# Fitting an antibody to a nucleotidyltransferase surface

A tryptophan stands out on one helix of the target, a nucleotidyltransferase family protein from Bacteroidota, amid leucines, acidic side chains and a neighboring strand. The binder is an antibody Fv. All structures and outcomes here come from computation, not measurement.

Target: MDLKSIISQHHQAFINLCQKYQVEKIYAFGSSITSNFNPETSDIDIIVKIDIQNPADRGDALLSFWNKLEELFKRKVDLLTDDAIKNPYLKKNIDQTKKLIYDRRGEKVFN

Starting design: VH: EVKLLESGGGLVQPGGSQKLSCAASGFTFSDYWMSWVRQAPGKGLEWIGEIRSRSGKTNYTPSLKDKFIISRDNAKNTLYLQMSKVRSEDTALYYCARSNFLALDYWGQGTTLTVSS VL: DIVMTQAAFSNPVTLGTSASISCRSSKSFNPLYVFNGFYWYLQKPGQSPQLLIYQLSNRASGVPDRFSSSGSGTDFTLRISRVEAEDVGVYYCAQRYRLLITFGGGTKLEIK

Predicted starting complex, target first:
Amino acid sequence: MDLKSIISQHHQAFINLCQKYQVEKIYAFGSSITSNFNPETSDIDIIVKIDIQNPADRGDALLSFWNKLEELFKRKVDLLTDDAIKNPYLKKNIDQTKKLIYDRRGEKVFN
Amino acid sequence: EVKLLESGGGLVQPGGSQKLSCAASGFTFSDYWMSWVRQAPGKGLEWIGEIRSRSGKTNYTPSLKDKFIISRDNAKNTLYLQMSKVRSEDTALYYCARSNFLALDYWGQGTTLTVSS
Amino acid sequence: DIVMTQAAFSNPVTLGTSASISCRSSKSFNPLYVFNGFYWYLQKPGQSPQLLIYQLSNRASGVPDRFSSSGSGTDFTLRISRVEAEDVGVYYCAQRYRLLITFGGGTKLEIK
Repeated sequence: MDLKSIISQHHQAFINLCQKYQVEKIYAFGSSITSNFNPETSDIDIIVKIDIQNPADRGDALLSFWNKLEELFKRKVDLLTDDAIKNPYLKKNIDQTKKLIYDRRGEKVFN
Repeated sequence: EVKLLESGGGLVQPGGSQKLSCAASGFTFSDYWMSWVRQAPGKGLEWIGEIRSRSGKTNYTPSLKDKFIISRDNAKNTLYLQMSKVRSEDTALYYCARSNFLALDYWGQGTTLTVSS
Repeated sequence: DIVMTQAAFSNPVTLGTSASISCRSSKSFNPLYVFNGFYWYLQKPGQSPQLLIYQLSNRASGVPDRFSSSGSGTDFTLRISRVEAEDVGVYYCAQRYRLLITFGGGTKLEIK
């Protein structure tokens, strides 16, 4: 069972959390999108874009969303934002390999 | 210009209580998380805890949770640190610092608390 | 509990040369995650601490590019190229791990 299956098991709750915290997009990356992912033990690695401009309000939303995701998936969630990655080679690698798992416009859970 | 000014320090007897204040200006106080950090004489920095911008929720260094209460009044642009059952080890310079969830980017000058008879 | 370990003193350096300050965390962590972080602060003599580096390698506003930071896992290093007299002070590493902040003991930069 991969990350896609875990999210599908909790589909409506996941969408509701994304809507509540004004999440625009979520991408999976790293081990969360590889054959090395263990659905019982692996941490979930995601990149989140939240549509809140004020930095402190965005931080509050990210923290609450993060806590609720760990509660929902019953495991550690490792969370990045789009603008946190400054190393251009690491950013290029992540951008080339990341997979979109939520988009507010289409409420997607993996394509 | 961002300014943070701590006050309310001074001499306190062991077992006593004290409330420190931090007056903020030059930025929208309610848009920021705030931290308290202390520095014992000749020692390093110790983070006490942090309060969120609007919800008022707090996180503390676990060993300090029962000793300190952080609060804020956004209408008065003021951060507070309530201390109880103070001991000689609580003698320190107490800083407030402006926080976003990334870093403590501005620090006040500190206020000194001295615990002794 | 996380412990951040620093030597109390750097090796003394000559003005205009490079210095390195090491920091070791008792717990491996990824400092790029949002509620984690790795930081360097400078406390100049008689002053409040000031932020130098956040999220491992990002310089704070106004910090010159002769300051850089790197590391992974448990071992982290601040490098100062072309040390200047105003760089004298105590350098603290700090870790944020799942919101909690822990400072190292501080390393005093000494100039020959």

HC and LC mark the binder's heavy and light chains, each numbered sequentially; unprefixed residues belong to the target. Each step edits the baseline, the best design so far, which carries forward unless replaced.

## The light chain, helix and strand

Step 1. What does LC F35M + LC Q55E + LC N58Y + LC R98Y do?

Result: Predicted affinity falls. In the baseline, LC F35 rests against L62, L63 and W66, while LC R98 pairs with E70. Losing that ring or charge may matter, but the variant cannot be placed reliably.

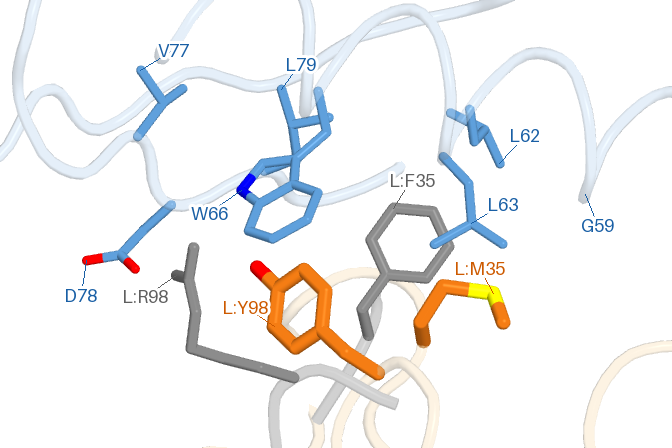
LC R98Y and LC F35M near L62, L63 and W66, with old side chains gray, new ones orange and target residues blue. Each close-up shows one of several predicted models, with close polar atoms joined by dashes; a bond that most other predictions lack is treated as absent in the text.

Step 2. How does LC Y33D + LC V34P + LC R98S fare?

Result: It is expected to reduce affinity. The hydrogen bond from LC Y33 to D45 disappears, proline loses the backbone bond to L79, and serine gives up W66 and E70. New packing by LC L32 apparently cannot compensate.

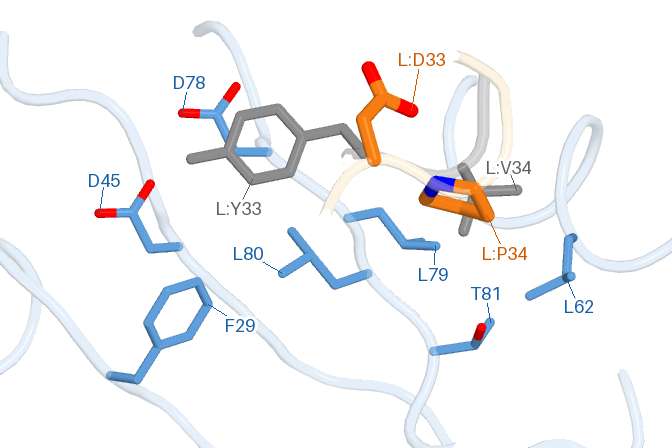
LC V34P and LC Y33D beside D45, L79 and L80.

Step 3. What about HC F101Q + LC V34P + LC R98K?

Result: Predicted affinity rises, making this the baseline. Proline now nestles against hydrophobic L62, W66 and L79, lysine preserves the W66 contact and E70 salt bridge, and glutamine meets A56. Proline also appears in step 2, so any benefit seems to depend on its company.

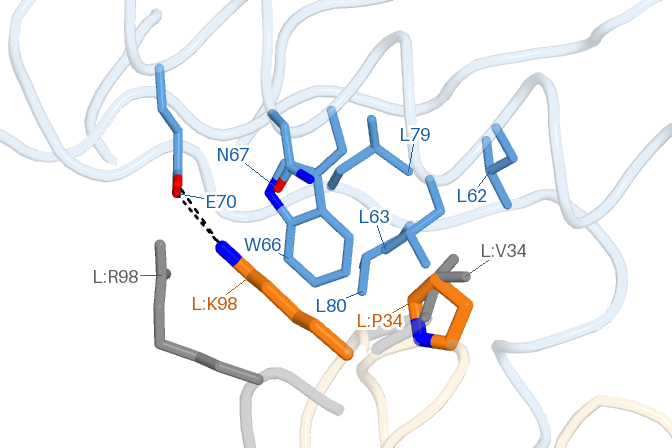
LC V34P and LC R98K with W66, E70 and L79.

## Both chains around the helix

Step 4. Where does HC R54Y + HC K57R + LC L32V lead?

Result: Predicted affinity falls sharply. Tyrosine cannot reproduce the salt bridge from HC R54 to D57, and the other edits alter residues touching S64 and L90. Without a dependable model, the cause stays uncertain.

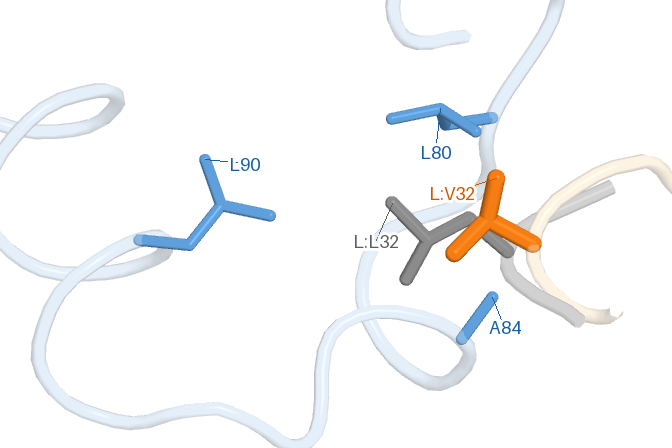
LC L32V, overlaid on the baseline pose, near L80, A84 and L90.

Step 5. What follows from HC S55H + HC Q101F + LC Y33E + LC K98Y?

Result: This is predicted to diminish binding greatly, and no clear pose emerges. The edits remove the charge paired with E70 and introduce an acid where LC Y33 bonds to D78, plausibly a poor match for this acidic surface.

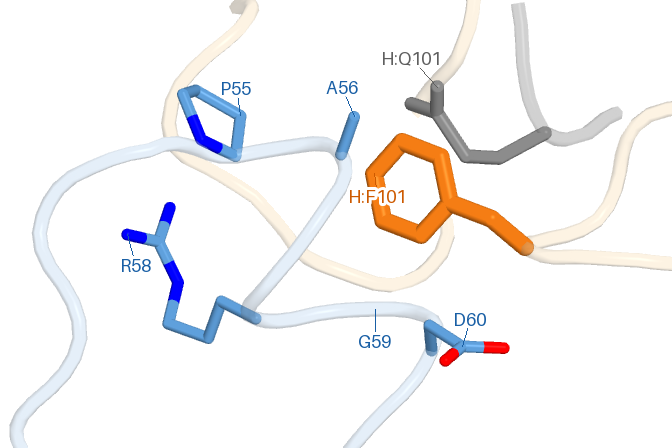
HC Q101F beside A56 and G59.

Step 6. How does HC R52S + HC R54K + LC F35V compare?

Result: Predicted affinity drops steeply, and the binder shifts. The salt bridges to D60 and D57 vanish, even though lysine keeps a positive charge. The smaller valine still touches G59 and L63 but misses L62.

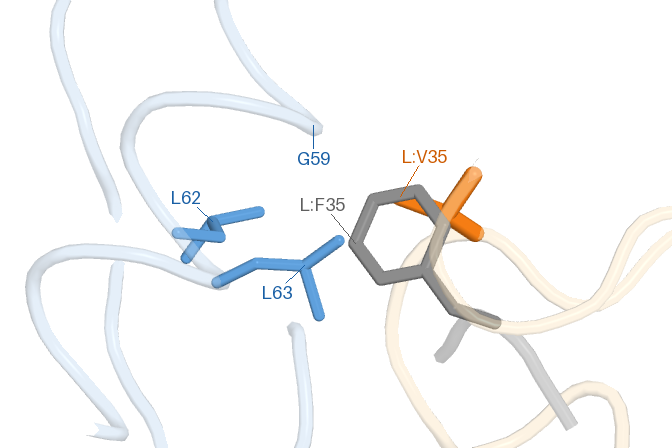
LC F35V facing G59, L62 and L63.

Step 7. What happens with HC R52L + LC Y33L?

Result: The pair is expected to enhance affinity and becomes the baseline. HC L52 leans on D60 without arginine's salt bridge or bond to S64. LC L33 keeps its packing against W66 and D78 but loses the hydrogen bond. Those polar links look dispensable, though the contacts leave the gain unexplained.

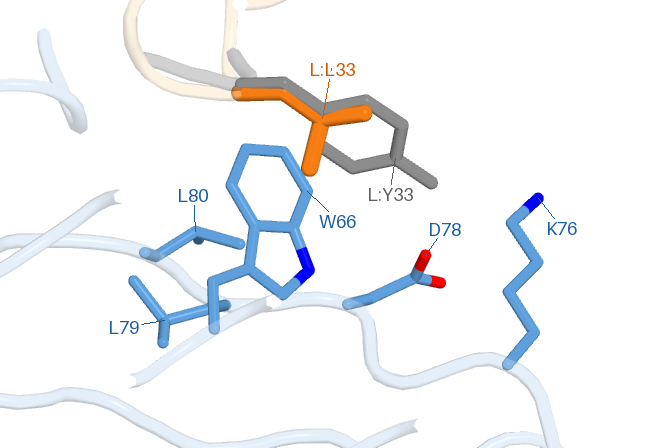
LC Y33L beside W66 and D78.

Step 8. What comes of HC K57A + LC L32S + LC F35Y?

Result: A large loss of affinity is predicted, with no trustworthy structure. Alanine removes the side chain linking to D60 and S64. Tyrosine adds a hydroxyl to the ring against G59, L62 and L63, where it may lack a polar partner.

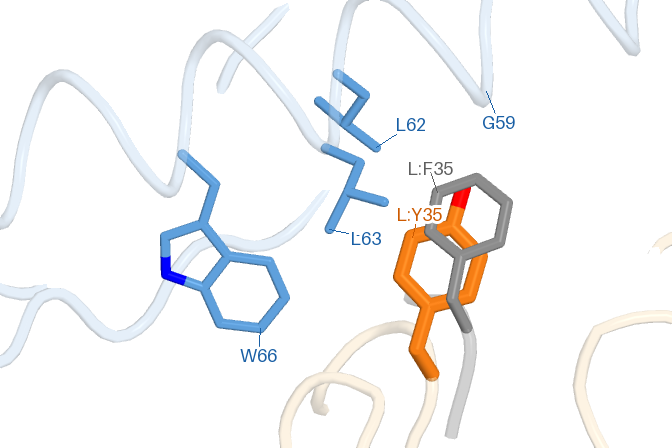
LC F35Y among G59, L62, L63 and W66.

Step 9. And HC K57L + LC L99A?

Result: Predicted affinity holds about level, so the baseline stays. The lysine's bonds to D60 and S64 go, but HC W33 and HC S53 pick up hydrogen bonds to D60, perhaps compensating. Alanine still reaches L63.

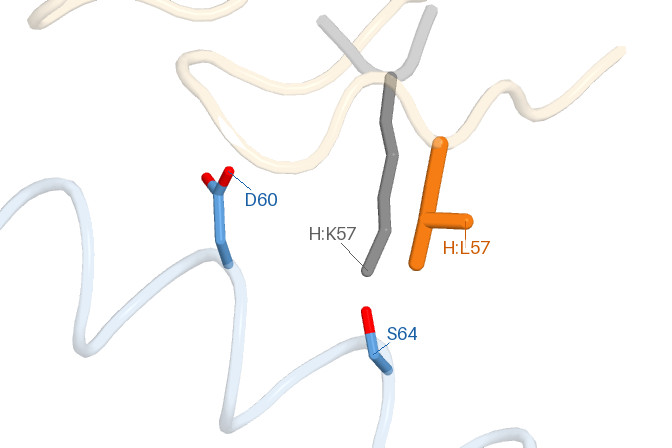
HC K57L near D60 and S64.

Step 10. What does HC D31N + HC W33A + HC Q101M + LC P34M do?

Result: It is expected to reduce affinity severely. Alanine strips away the broad ring covering G59 and L63, while flexible methionine replaces the rigid proline beside W66. Either could loosen the fit, but the new arrangement is unresolved.

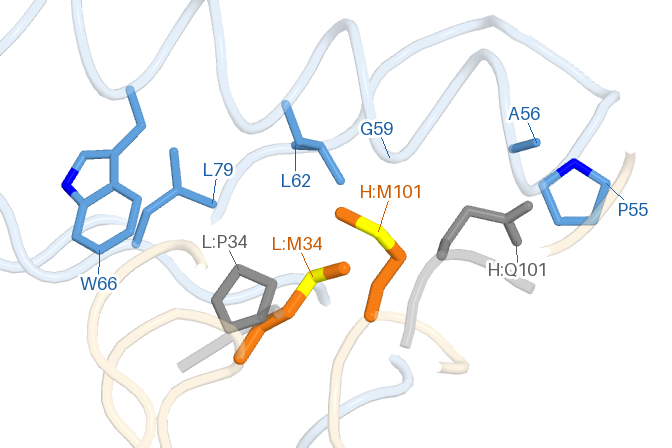
LC P34M and HC Q101M with A56, W66 and L79.

Step 11. How does HC Q101L + LC L33I + LC F35Y fare?

Result: Predicted affinity falls far below the baseline. The edits change residues touching A56, W66 and the helix leucines. As in step 8, the added hydroxyl is a suspect, but there is no reliable pose to check.

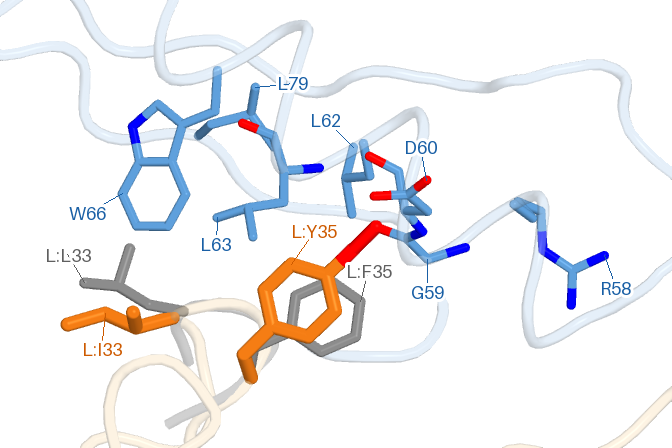
LC F35Y and LC L33I near L62, L63 and W66.

## CDR-H2 and the light-chain loops

Step 12. What about HC G56A + HC N59Y + LC F38L + LC L99A?

Result: This is predicted to boost binding and becomes the baseline. Where asparagine makes no lasting contact, HC Y59 lays its ring on L63 and hydrogen-bonds to N67. The alanines only graze the target, and LC L38 stays clear. Tyrosine is the likeliest contributor, though it is not tested alone.

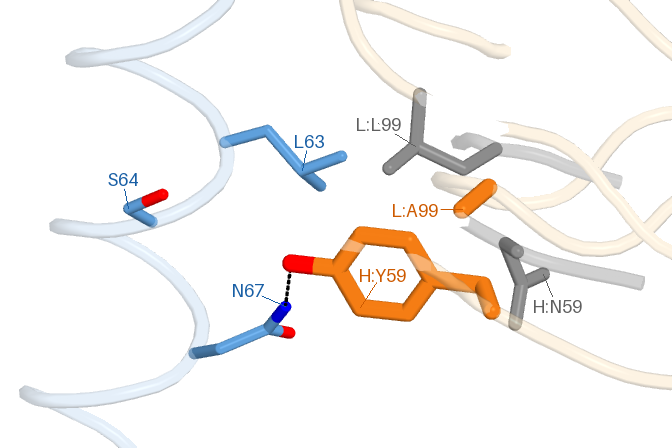
HC N59Y and LC L99A around L63 and N67.

Step 13. Where does HC S53N + LC L32H + LC N36R lead?

Result: Predicted affinity falls. LC R36 gains a salt bridge to D78, but the pose moves and HC N53 bonds to D57 in place of D60. HC W33 also loses its D60 bond, suggesting that this network outweighs the new contacts.

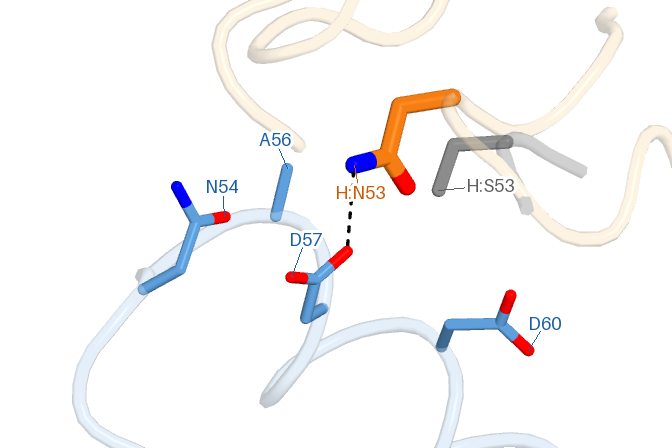
HC S53N near A56, D57 and D60.

Step 14. What happens with HC S53H + LC F35H?

Result: The pair is predicted to diminish binding. Again a larger replacement for HC S53 trades D60 for D57 as the binder shifts. The more polar ring of LC H35 keeps L62 and W66 but loses G59 and L63.

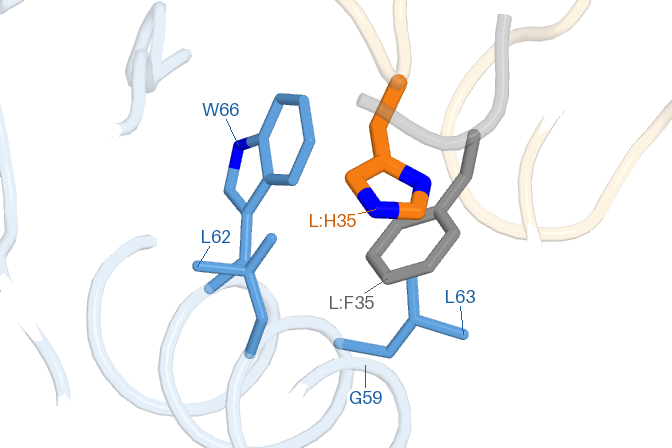
LC F35H against G59, L62, L63 and W66.

Step 15. How does HC S55H + LC P34R compare?

Result: Expected affinity declines. Histidine forfeits serine's hydrogen bonds to D60. Arginine restores the backbone bond to L79 but abandons proline's packing against L62 and W66, which may be worth more here.

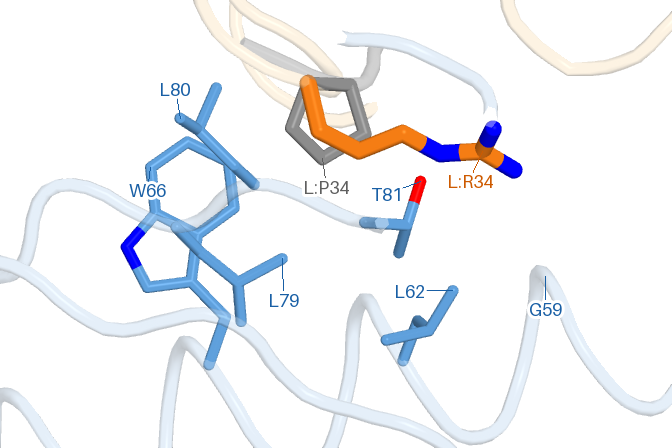
LC P34R beside L62, W66 and L79.

Step 16. What follows from HC R54L + HC Y59F + LC F35Y?

Result: These edits are expected to reduce affinity. Leucine stays against D57 but cannot form a salt bridge. HC F59 lacks the hydroxyl that bonds to N67 and slips off L63, while LC Y35 loses W66.

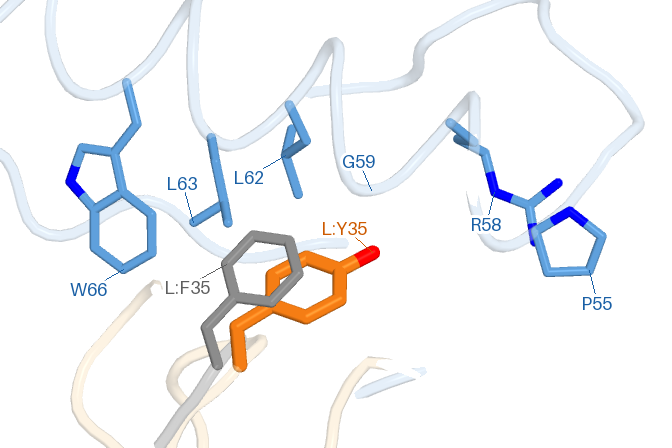
LC F35Y near G59, L62, L63 and W66.

## The whole interface

The best design comes from step 12, with predicted affinity far above the start. It carries HC R52L + HC G56A + HC N59Y + HC F101Q + LC Y33L + LC V34P + LC F38L + LC R98K + LC L99A.

Final design: VH: EVKLLESGGGLVQPGGSQKLSCAASGFTFSDYWMSWVRQAPGKGLEWIGEILSRSAKTYYTPSLKDKFIISRDNAKNTLYLQMSKVRSEDTALYYCARSNQLALDYWGQGTTLTVSS VL: DIVMTQAAFSNPVTLGTSASISCRSSKSFNPLLPFNGLYWYLQKPGQSPQLLIYQLSNRASGVPDRFSSSGSGTDFTLRISRVEAEDVGVYYCAQRYKALITFGGGTKLEIK

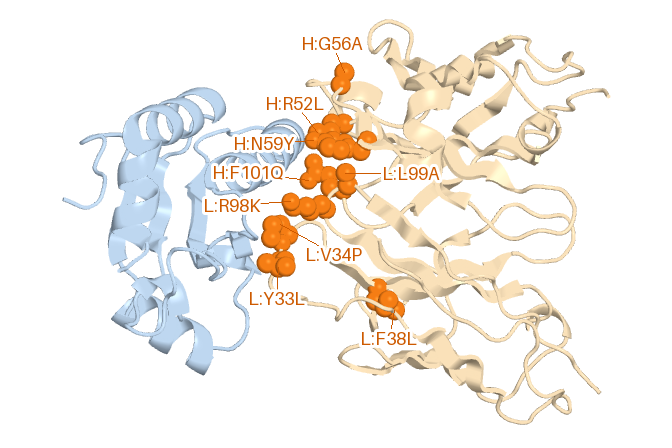
The final complex, with the target pale blue, the binder pale orange and side chains that differ from the start as orange spheres.

The predictions favor nonpolar cover over L62, L63 and W66, supplied by LC L33, LC P34 and LC F35 together with HC W33 and HC L52. Around it they favor matched polar partners: small hydroxyl side chains at HC S53 and HC S55 for D60, arginine at HC R54 for D57, tyrosine at HC Y59 for N67, an amide at HC Q101 for the A56 backbone, and a positive charge at LC K98 for E70.

Because the edits come in groups, each preference is an inference. Still, the predictions argue against replacing LC F35 or HC R54 even conservatively, enlarging the serines beside D60, removing the HC W33 ring, or leaving E70 without a charged partner.